# A minibinder against the ribonuclease P protein component

The target is the ribonuclease P protein component from an unclassified Prevotella.

Target sequence: MDKPVLTFSKKEHIVSRKTIDKLFSGGNRSMVVFPIRMVYMQAEMDDVPVEVMVSVSKRHFKRAVKRNRVKRQIREAYRKNKALLISEVEKCENKKFALAFIYLADELMTSETIEESIRKLLARLSEKVANSLHNEENR

Starting binder: SEEAVDAEVREAARRGEFPESRGSPEVQLRQYRDVYEDFESDPEIRNNRMGRQFMAFYKRMIAELEAQIAAAQ

The predicted pose of the binder on its target:
């Protein structure tokens, strides 16, 4: 990119905050692409743009080794695909998002299946963030 | 019935639907309780500042749904 550093103004920051607040005005939101539920919320910032937590319930797997295997799969999928979301969230300076990925299946899944779900979820949230910014720019 | 609600929640999760926004208040309540219990039982979430904020949100939503269901009876 040719001029990435100076594209945002103080006006855009103020409008972005109000639009992001509207995006999450119903509180936390949830999206599901089986076997993953993603829960997200806006947080007060001073840190990285997105913080991620992963949950795999003992209800699905009683053995910790299976739960930890699934957690590793989800974290790796996020690491590989996080740019899809972070690129849009960084346009909303002074905003932090918290994500929690919740595993829903009673069986192990391939890393490819988990990554596809994570990728779709991140893309959906990124689109919501981008649309909110677009609406602010139009008015 | 609780049995029907539990079955509906499991089936919706397997299909990849968005059950929190589409079910009856009783289905939504079960789903929020499941999330809260999962978070509370996981030290990585329970001891995390953001995890506690998620838990507080779900606890509030559970109370609101409980009141809504009680008022409808």
């Amino acid at each position: 990119m040719d001029k990435p550093v100076l594209t945002f103004s103080k006006k855009e920051h103020i409008v972005s905050r109000k639009t992001i607040d509207k995006l999450f005005s119903g509180g936390n939101r949830s999206m599901v692409v089986f076997p993953i539920r993603m829960v997200y919320m806006q947080a007060e910032m001073d840190d990285v743009p997105v913080e991620v937590m992963v949950s795999v319930s003992k209800r699905h797997f009683k053995r910790a080794v299976k739960r930890n295997r699934v957690k590793r799969q989800i974290r790796e999928a996020y690491r590989k695909n996080k740019a899809l979301l972070i690129s849009e969230v960084e346009k909303c300076e002074n905003k932090k998002f918290a994500l929690a990925f919740i595993y829903l299946a009673d069986e192990l899944m391939t890393s490819e299946t988990i990554e596809e779900s994570i990728r779709k979820l991140l893309a959906r949230l990124s689109e919501k963030v981008a649309n909110s910014l677009h609406n602010e720019e139009n008015r | 019935s609780e049995e029907a609600v539990d079955a509906e929640v499991r089936e919706a999760a397997r299909r990849g639907e968005f059950p929190e926004s589409r079910g009856s208040p009783e289905v939504q309540l079960r789903q929020y309780r499941d999330v809260y219990e999962d978070f509370e039982s996981d030290p990585e979430i329970r001891n995390n500042r953001m995890g506690r904020q998620f838990m507080a949100f779900y606890k509030r939503m559970i109370a609101e749904l409980e009141a809504q269901i009680a008022a409808a009876q």

All structures and binding effects here were computed rather than measured, and could be mistaken.

## The binder's first loop and its neighbours

The first trial was A13I/R14K/D42L. Binder Ala13 and Arg14 grazed target Phe34, while Asp42 formed a salt bridge with target Lys71. Predicted affinity fell sharply. No reliable pose emerged; removing the salt bridge was a plausible cause, though not an isolated one.

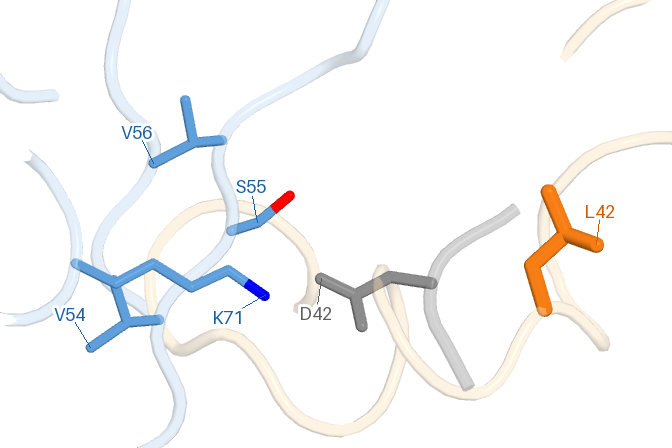
D42L overlaid on the earlier pose near target Ser55 and Lys71, with the old side chain gray, the new one orange and target residues blue. These views use one predicted model apiece and draw its polar contacts as dashes; the text goes by what most predictions agree on, which may be fewer bonds.

In F18T/Q31Y, binder Phe18 had rested on target Met31, and Gln31 had no steady partner. The prediction was a large improvement over the start. Thr18 lay against target Ser30, while Tyr31 hydrogen-bonded to that serine and packed on target Arg37. Tyrosine's ring and hydroxyl probably suited this pair, although either edit could have driven the gain. Both were carried forward.

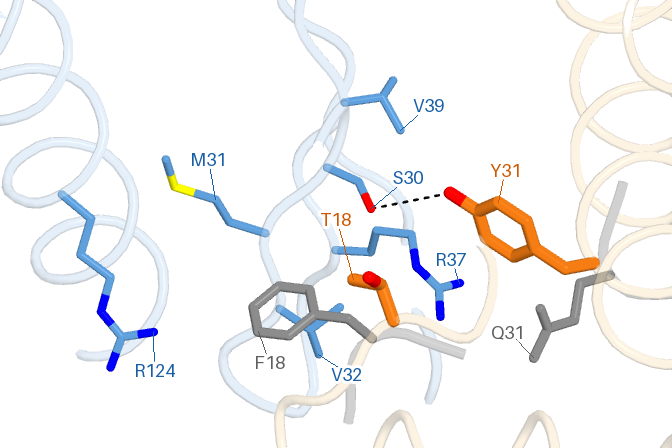
F18T/Q31Y with target Ser30, Met31, Val32 and Arg37.

T18F/Y31N/G51M replaced both those contacts with target Ser30, along with a binder glycine that skimmed target Met53. Engagement was likely to be badly impaired. Without a credible pose, I could only suspect the missing tyrosine ring or crowding at 18 or 51.

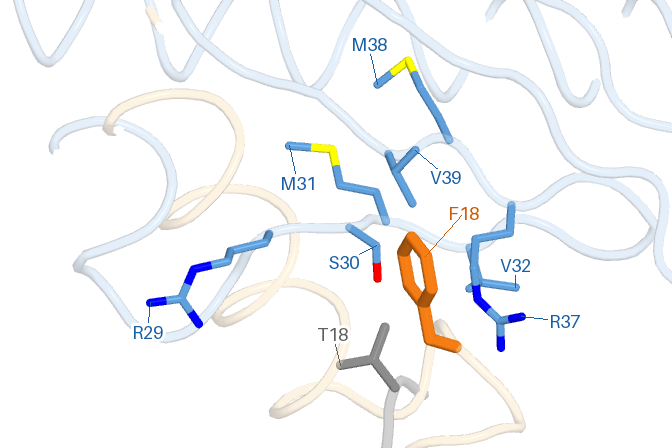
T18F overlaid on the earlier pose beside target Ser30, Met31 and Val32.

G16E/Y31F/R49A removed the hydroxyl that binder Tyr31 offered target Ser30. Binder Gly16 had only brushed target Val32, and Arg49 target Glu44 and Met45. Honestly, the modelled mutant looked like a big step backward. Phe31 still reached target Arg37 and added Leu104, but the hydrogen bond vanished and the pose shifted. The hydroxyl may have helped position the binder, though replacing a flexible loop glycine could also have mattered.

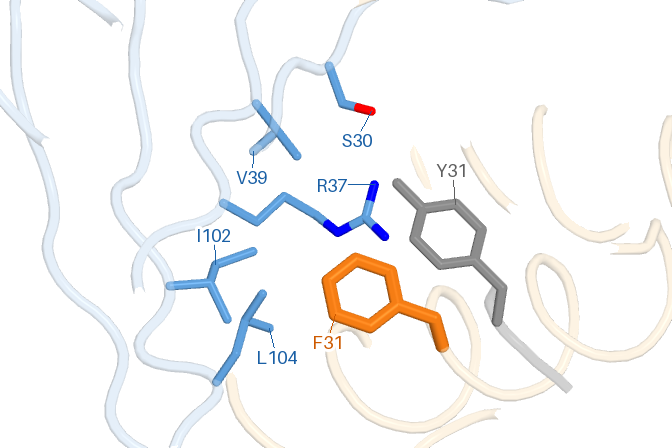
Y31F with target Ser30, Arg37 and Leu104.

## Polar contacts and the face of the target's strands

E20Q/D42L/I45V altered binder Glu20, hydrogen-bonded to target Ser30; Asp42, paired with target Lys71; and Ile45, packed on target Met53 and Ser55. The variant gave a large predicted loss. No dependable pose remained, perhaps because it neutralized two acids and shortened a packing side chain together.

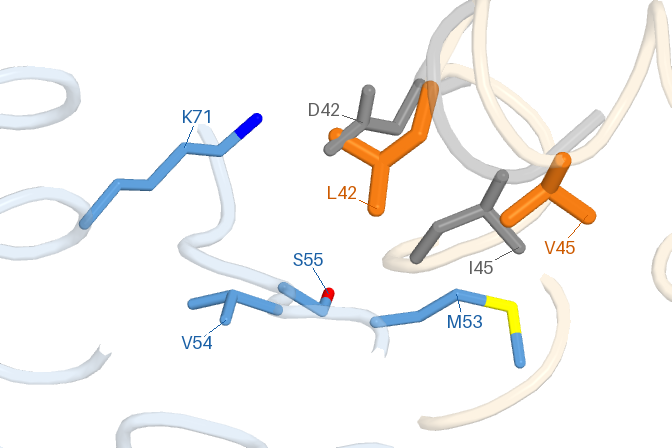
D42L/I45V overlaid on the earlier pose near target Met53, Ser55 and Lys71.

E20Q/F39K/E44L again changed binder Glu20. Binder Phe39 had covered target Val39, Ser55, Ala100 and Ile102, and Glu44 had bridged to target Lys71 and Arg75. Predicted affinity dropped far below the best design so far. The pose was unresolved, but burying a lysine on a mostly nonpolar patch and deleting salt bridges both seemed costly.

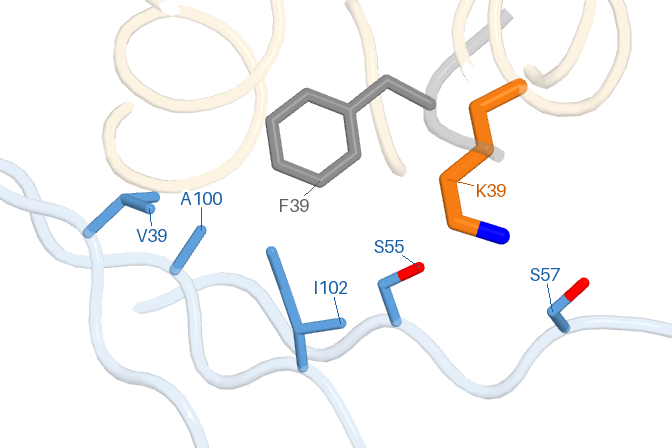
F39K overlaid on the earlier pose among target Val39, Ser55, Ala100 and Ile102.

D38E/F39Y/F54W enlarged binder Phe39 and two other contacts: Asp38, which held target Ser57 and Arg59, and Phe54, seated among target Val39, Tyr40, Met41, Met53 and Ala98. Binding was expected to weaken severely. No convincing pose was found, suggesting that even chemically conservative growth could overfill this surface.

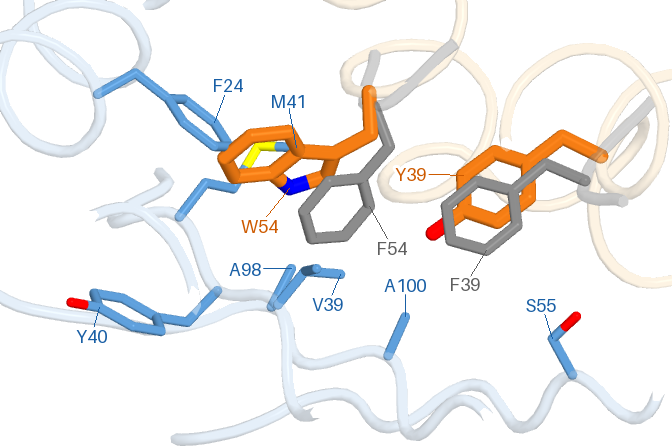
F39Y/F54W overlaid on the earlier pose with target Val39, Met41, Ser55 and Ala100.

T18D/G51A changed binder Thr18, against target Ser30, and Gly51, just reaching target Met53. In the prediction, this looked like a step backward. Asp18 hydrogen-bonded to Ser30, yet binder Asp38, Phe39 and Met50 each lost some packing. The added methyl at 51 may have nudged the binder, or a charge may have suited position 18 poorly.

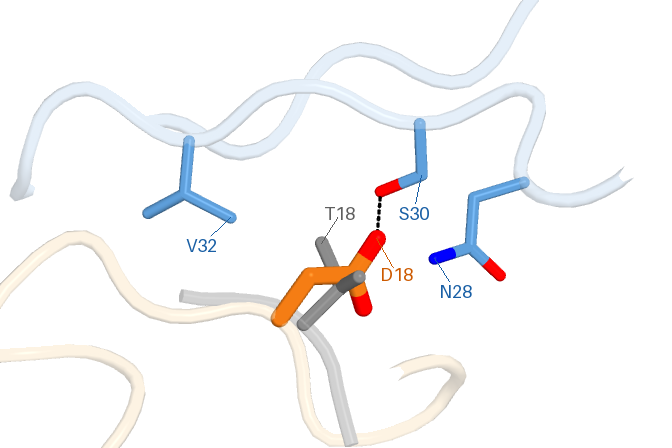
T18D with target Asn28, Ser30 and Val32.

## Helix 4 and the surrounding packing

E20K/F54T/F57L reversed the charge of binder Glu20 beside target Ser30 and shrank two rings: Phe54, on the patch around target Met41, and Phe57, on target Phe24 and Arg29. The predicted affinity loss was large. No pose could be trusted, and both the reversal and the reduced nonpolar surface were reasonable suspects.

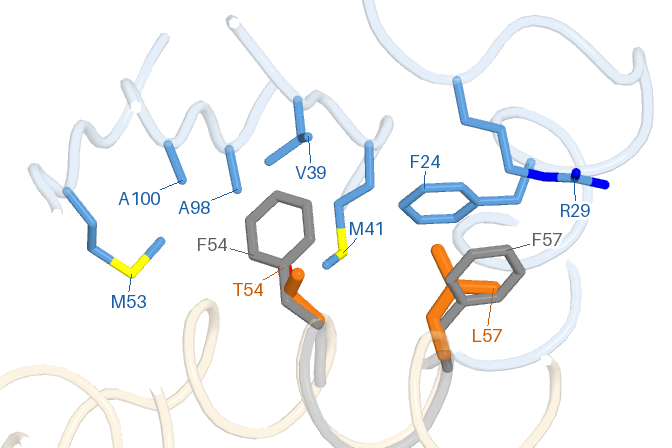
F54T/F57L overlaid on the earlier pose near target Phe24, Arg29, Val39 and Met41.

F54L/F57L/R60E changed the same rings, plus binder Arg60, which paired with target Asp21. Computed affinity declined from the best design so far. Leu54 retained only target Val39 and Met41, Leu57 only Arg29, and Glu60 found target Arg17 instead. With one salt bridge exchanged for another, the leucines' poorer coverage was the likelier explanation.

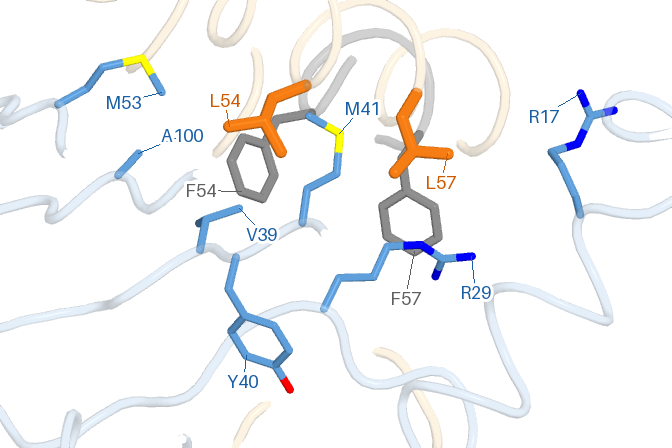
F54L/F57L with target Arg29, Val39, Met41 and Met53.

In T18V/I45L/M50L, binder Thr18 had touched target Ser30, Ile45 target Met53 and Ser55, and Met50 target Met41, Ala43, Glu51 and Ala98. Engagement was predicted to be enhanced. Val18 spread across target Ser30, Met31 and Val32, Leu45 kept the same partners, and Leu50 traded target Ala43 for Met45. Binder Glu20 and Ser21 also picked up target Asn28, while helix 2 gave up some contacts. Replacing threonine's hydroxyl with a methyl plausibly seated the loop better, though no edit was tested alone. All three were carried forward.

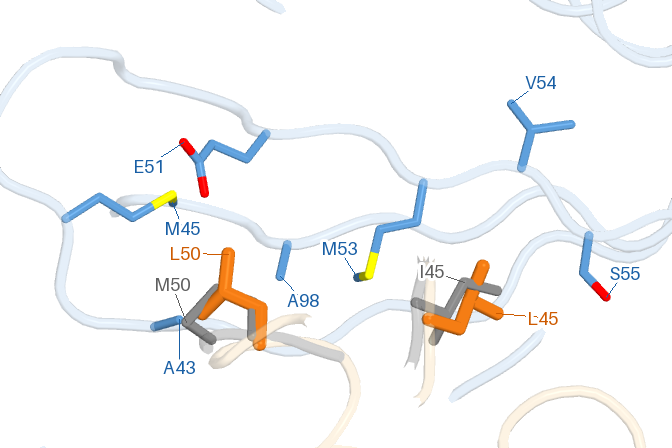
I45L/M50L with target Met45, Glu51, Met53, Ser55 and Ala98.

## The edges of the interface

D34Q/D38W/F57H changed binder Asp34, which grazed target Arg59; Asp38, salt-bridged to that arginine; and Phe57, against target Arg29. Frankly, the modelled mutant looked far worse. Trp38 packed on target Ser57, Ile102 and Leu104, and His57 on Arg29 and Met41, but the salt bridge was gone and binder Val18 and Glu20 lost contacts. The extra packing apparently could not repay those losses.

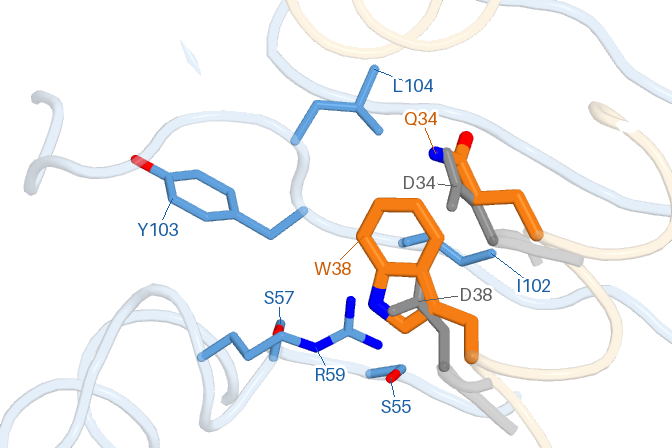
D34Q/D38W with target Ser57, Arg59, Ile102 and Leu104.

V18T/E44D/L45N altered binder Val18, on target Ser30 through Val32; Glu44, paired with target Lys71 and Arg75; and Leu45, on target Met53 and Ser55. The variant lost predicted affinity. The pose moved, Thr18 made only glancing contact, Asp44 kept just Lys71, and Asn45 swapped packing for a hydrogen bond to Ser55. Both nonpolar contact and glutamate's longer reach probably mattered.

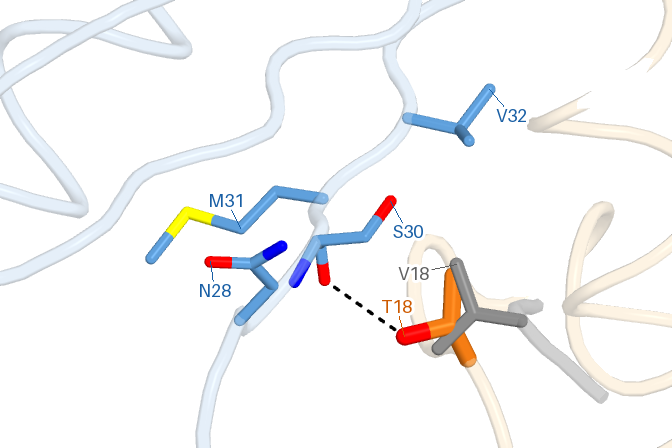
V18T with target Ser30, Met31 and Val32.

R49P/L50R replaced binder Arg49, barely reaching target Glu44, and Leu50, lying on target Met41, Met45, Glu51 and Ala98. Predicted affinity fell well below the best design so far. Arg50 formed a salt bridge with target Glu51 but left both those methionines, and the binder's first loop lost contacts. Arginine may have suited this largely greasy site poorly, or proline may have distorted helix 4.

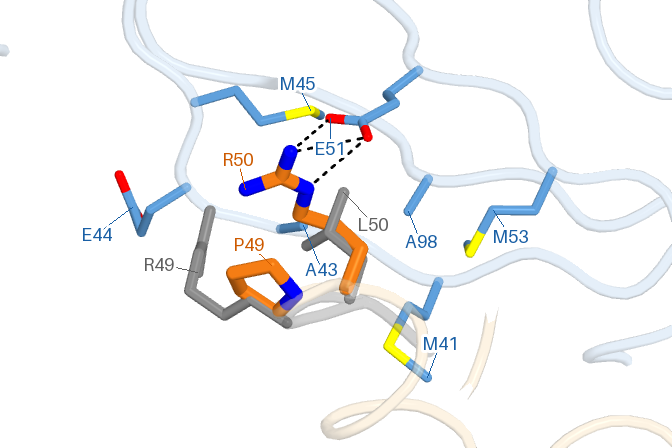
R49P/L50R with target Met41, Met45, Glu51 and Ala98.

S21D/G51A changed binder Ser21, hydrogen-bonded to target Asn28, and Gly51, beside target Met53. Engagement was expected to suffer greatly. Asp21 kept the bond and Ala51 still only skimmed Met53, so their own contacts explained little. Helix 2 gained contacts while binder Val18 and Glu20 lost some, hinting that the binder had settled differently.

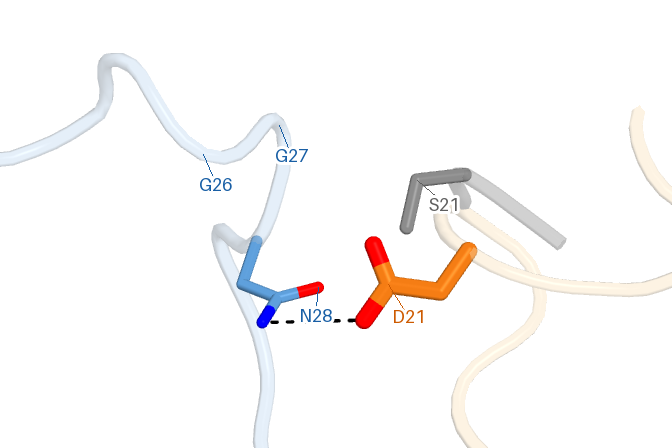
S21D with target Gly26, Gly27 and Asn28.

In E20R/E44W, binder Glu20 had hydrogen-bonded to target Ser30 and the backbone of Arg29 and Ser30, while Glu44 held target Lys71 and Arg75. The prediction looked like a major step backward. No reliable pose emerged, probably because arginine could not accept those hydrogen bonds and tryptophan could not form the salt bridges.

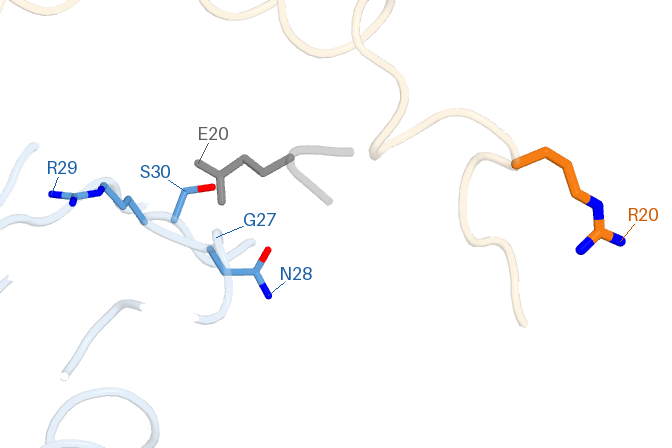
E20R overlaid on the earlier pose beside target Asn28, Arg29 and Ser30.

## What the target wants

The best design overall came from T18V/I45L/M50L and differed from the start by F18V/Q31Y/I45L/M50L. Its predicted binding was far better than the start's, with a confidently modelled interface.

Final binder: SEEAVDAEVREAARRGEVPESRGSPEVQLRYYRDVYEDFESDPELRNNRLGRQFMAFYKRMIAELEAQIAAAQ

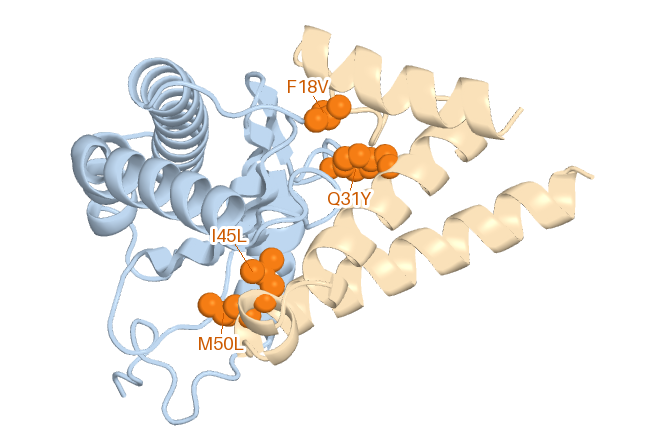
The final complex, target pale blue and binder pale orange, with side chains changed from the start as orange spheres.

The predictions favored a nonpolar centre on the target's strands: binder Phe39 over target Val39 and Ala100, Phe54 around target Met41 and Met53, and leucines at 45 and 50, with Phe57 nearby on target Arg29. Along target Asn28 through Val32, they favored a small hydrophobe at binder position 18, a hydrogen-bond-accepting glutamate at 20, serine at 21, and tyrosine at 31, linking target Ser30 and Arg37. The basic rim was best met by acids, with binder Asp38 facing target Arg59, Asp42 facing Lys71, and Glu44 spanning Lys71 and Arg75.

The predictions argued against neutralizing or reversing those acids, resizing the central rings, putting charge into the nonpolar centre, or replacing binder Gly51. Because edits always came in groups, these preferences remain inferences. New hydrogen bonds or salt bridges repeatedly appeared in variants predicted to bind worse, so an added contact should be weighed against what it displaces.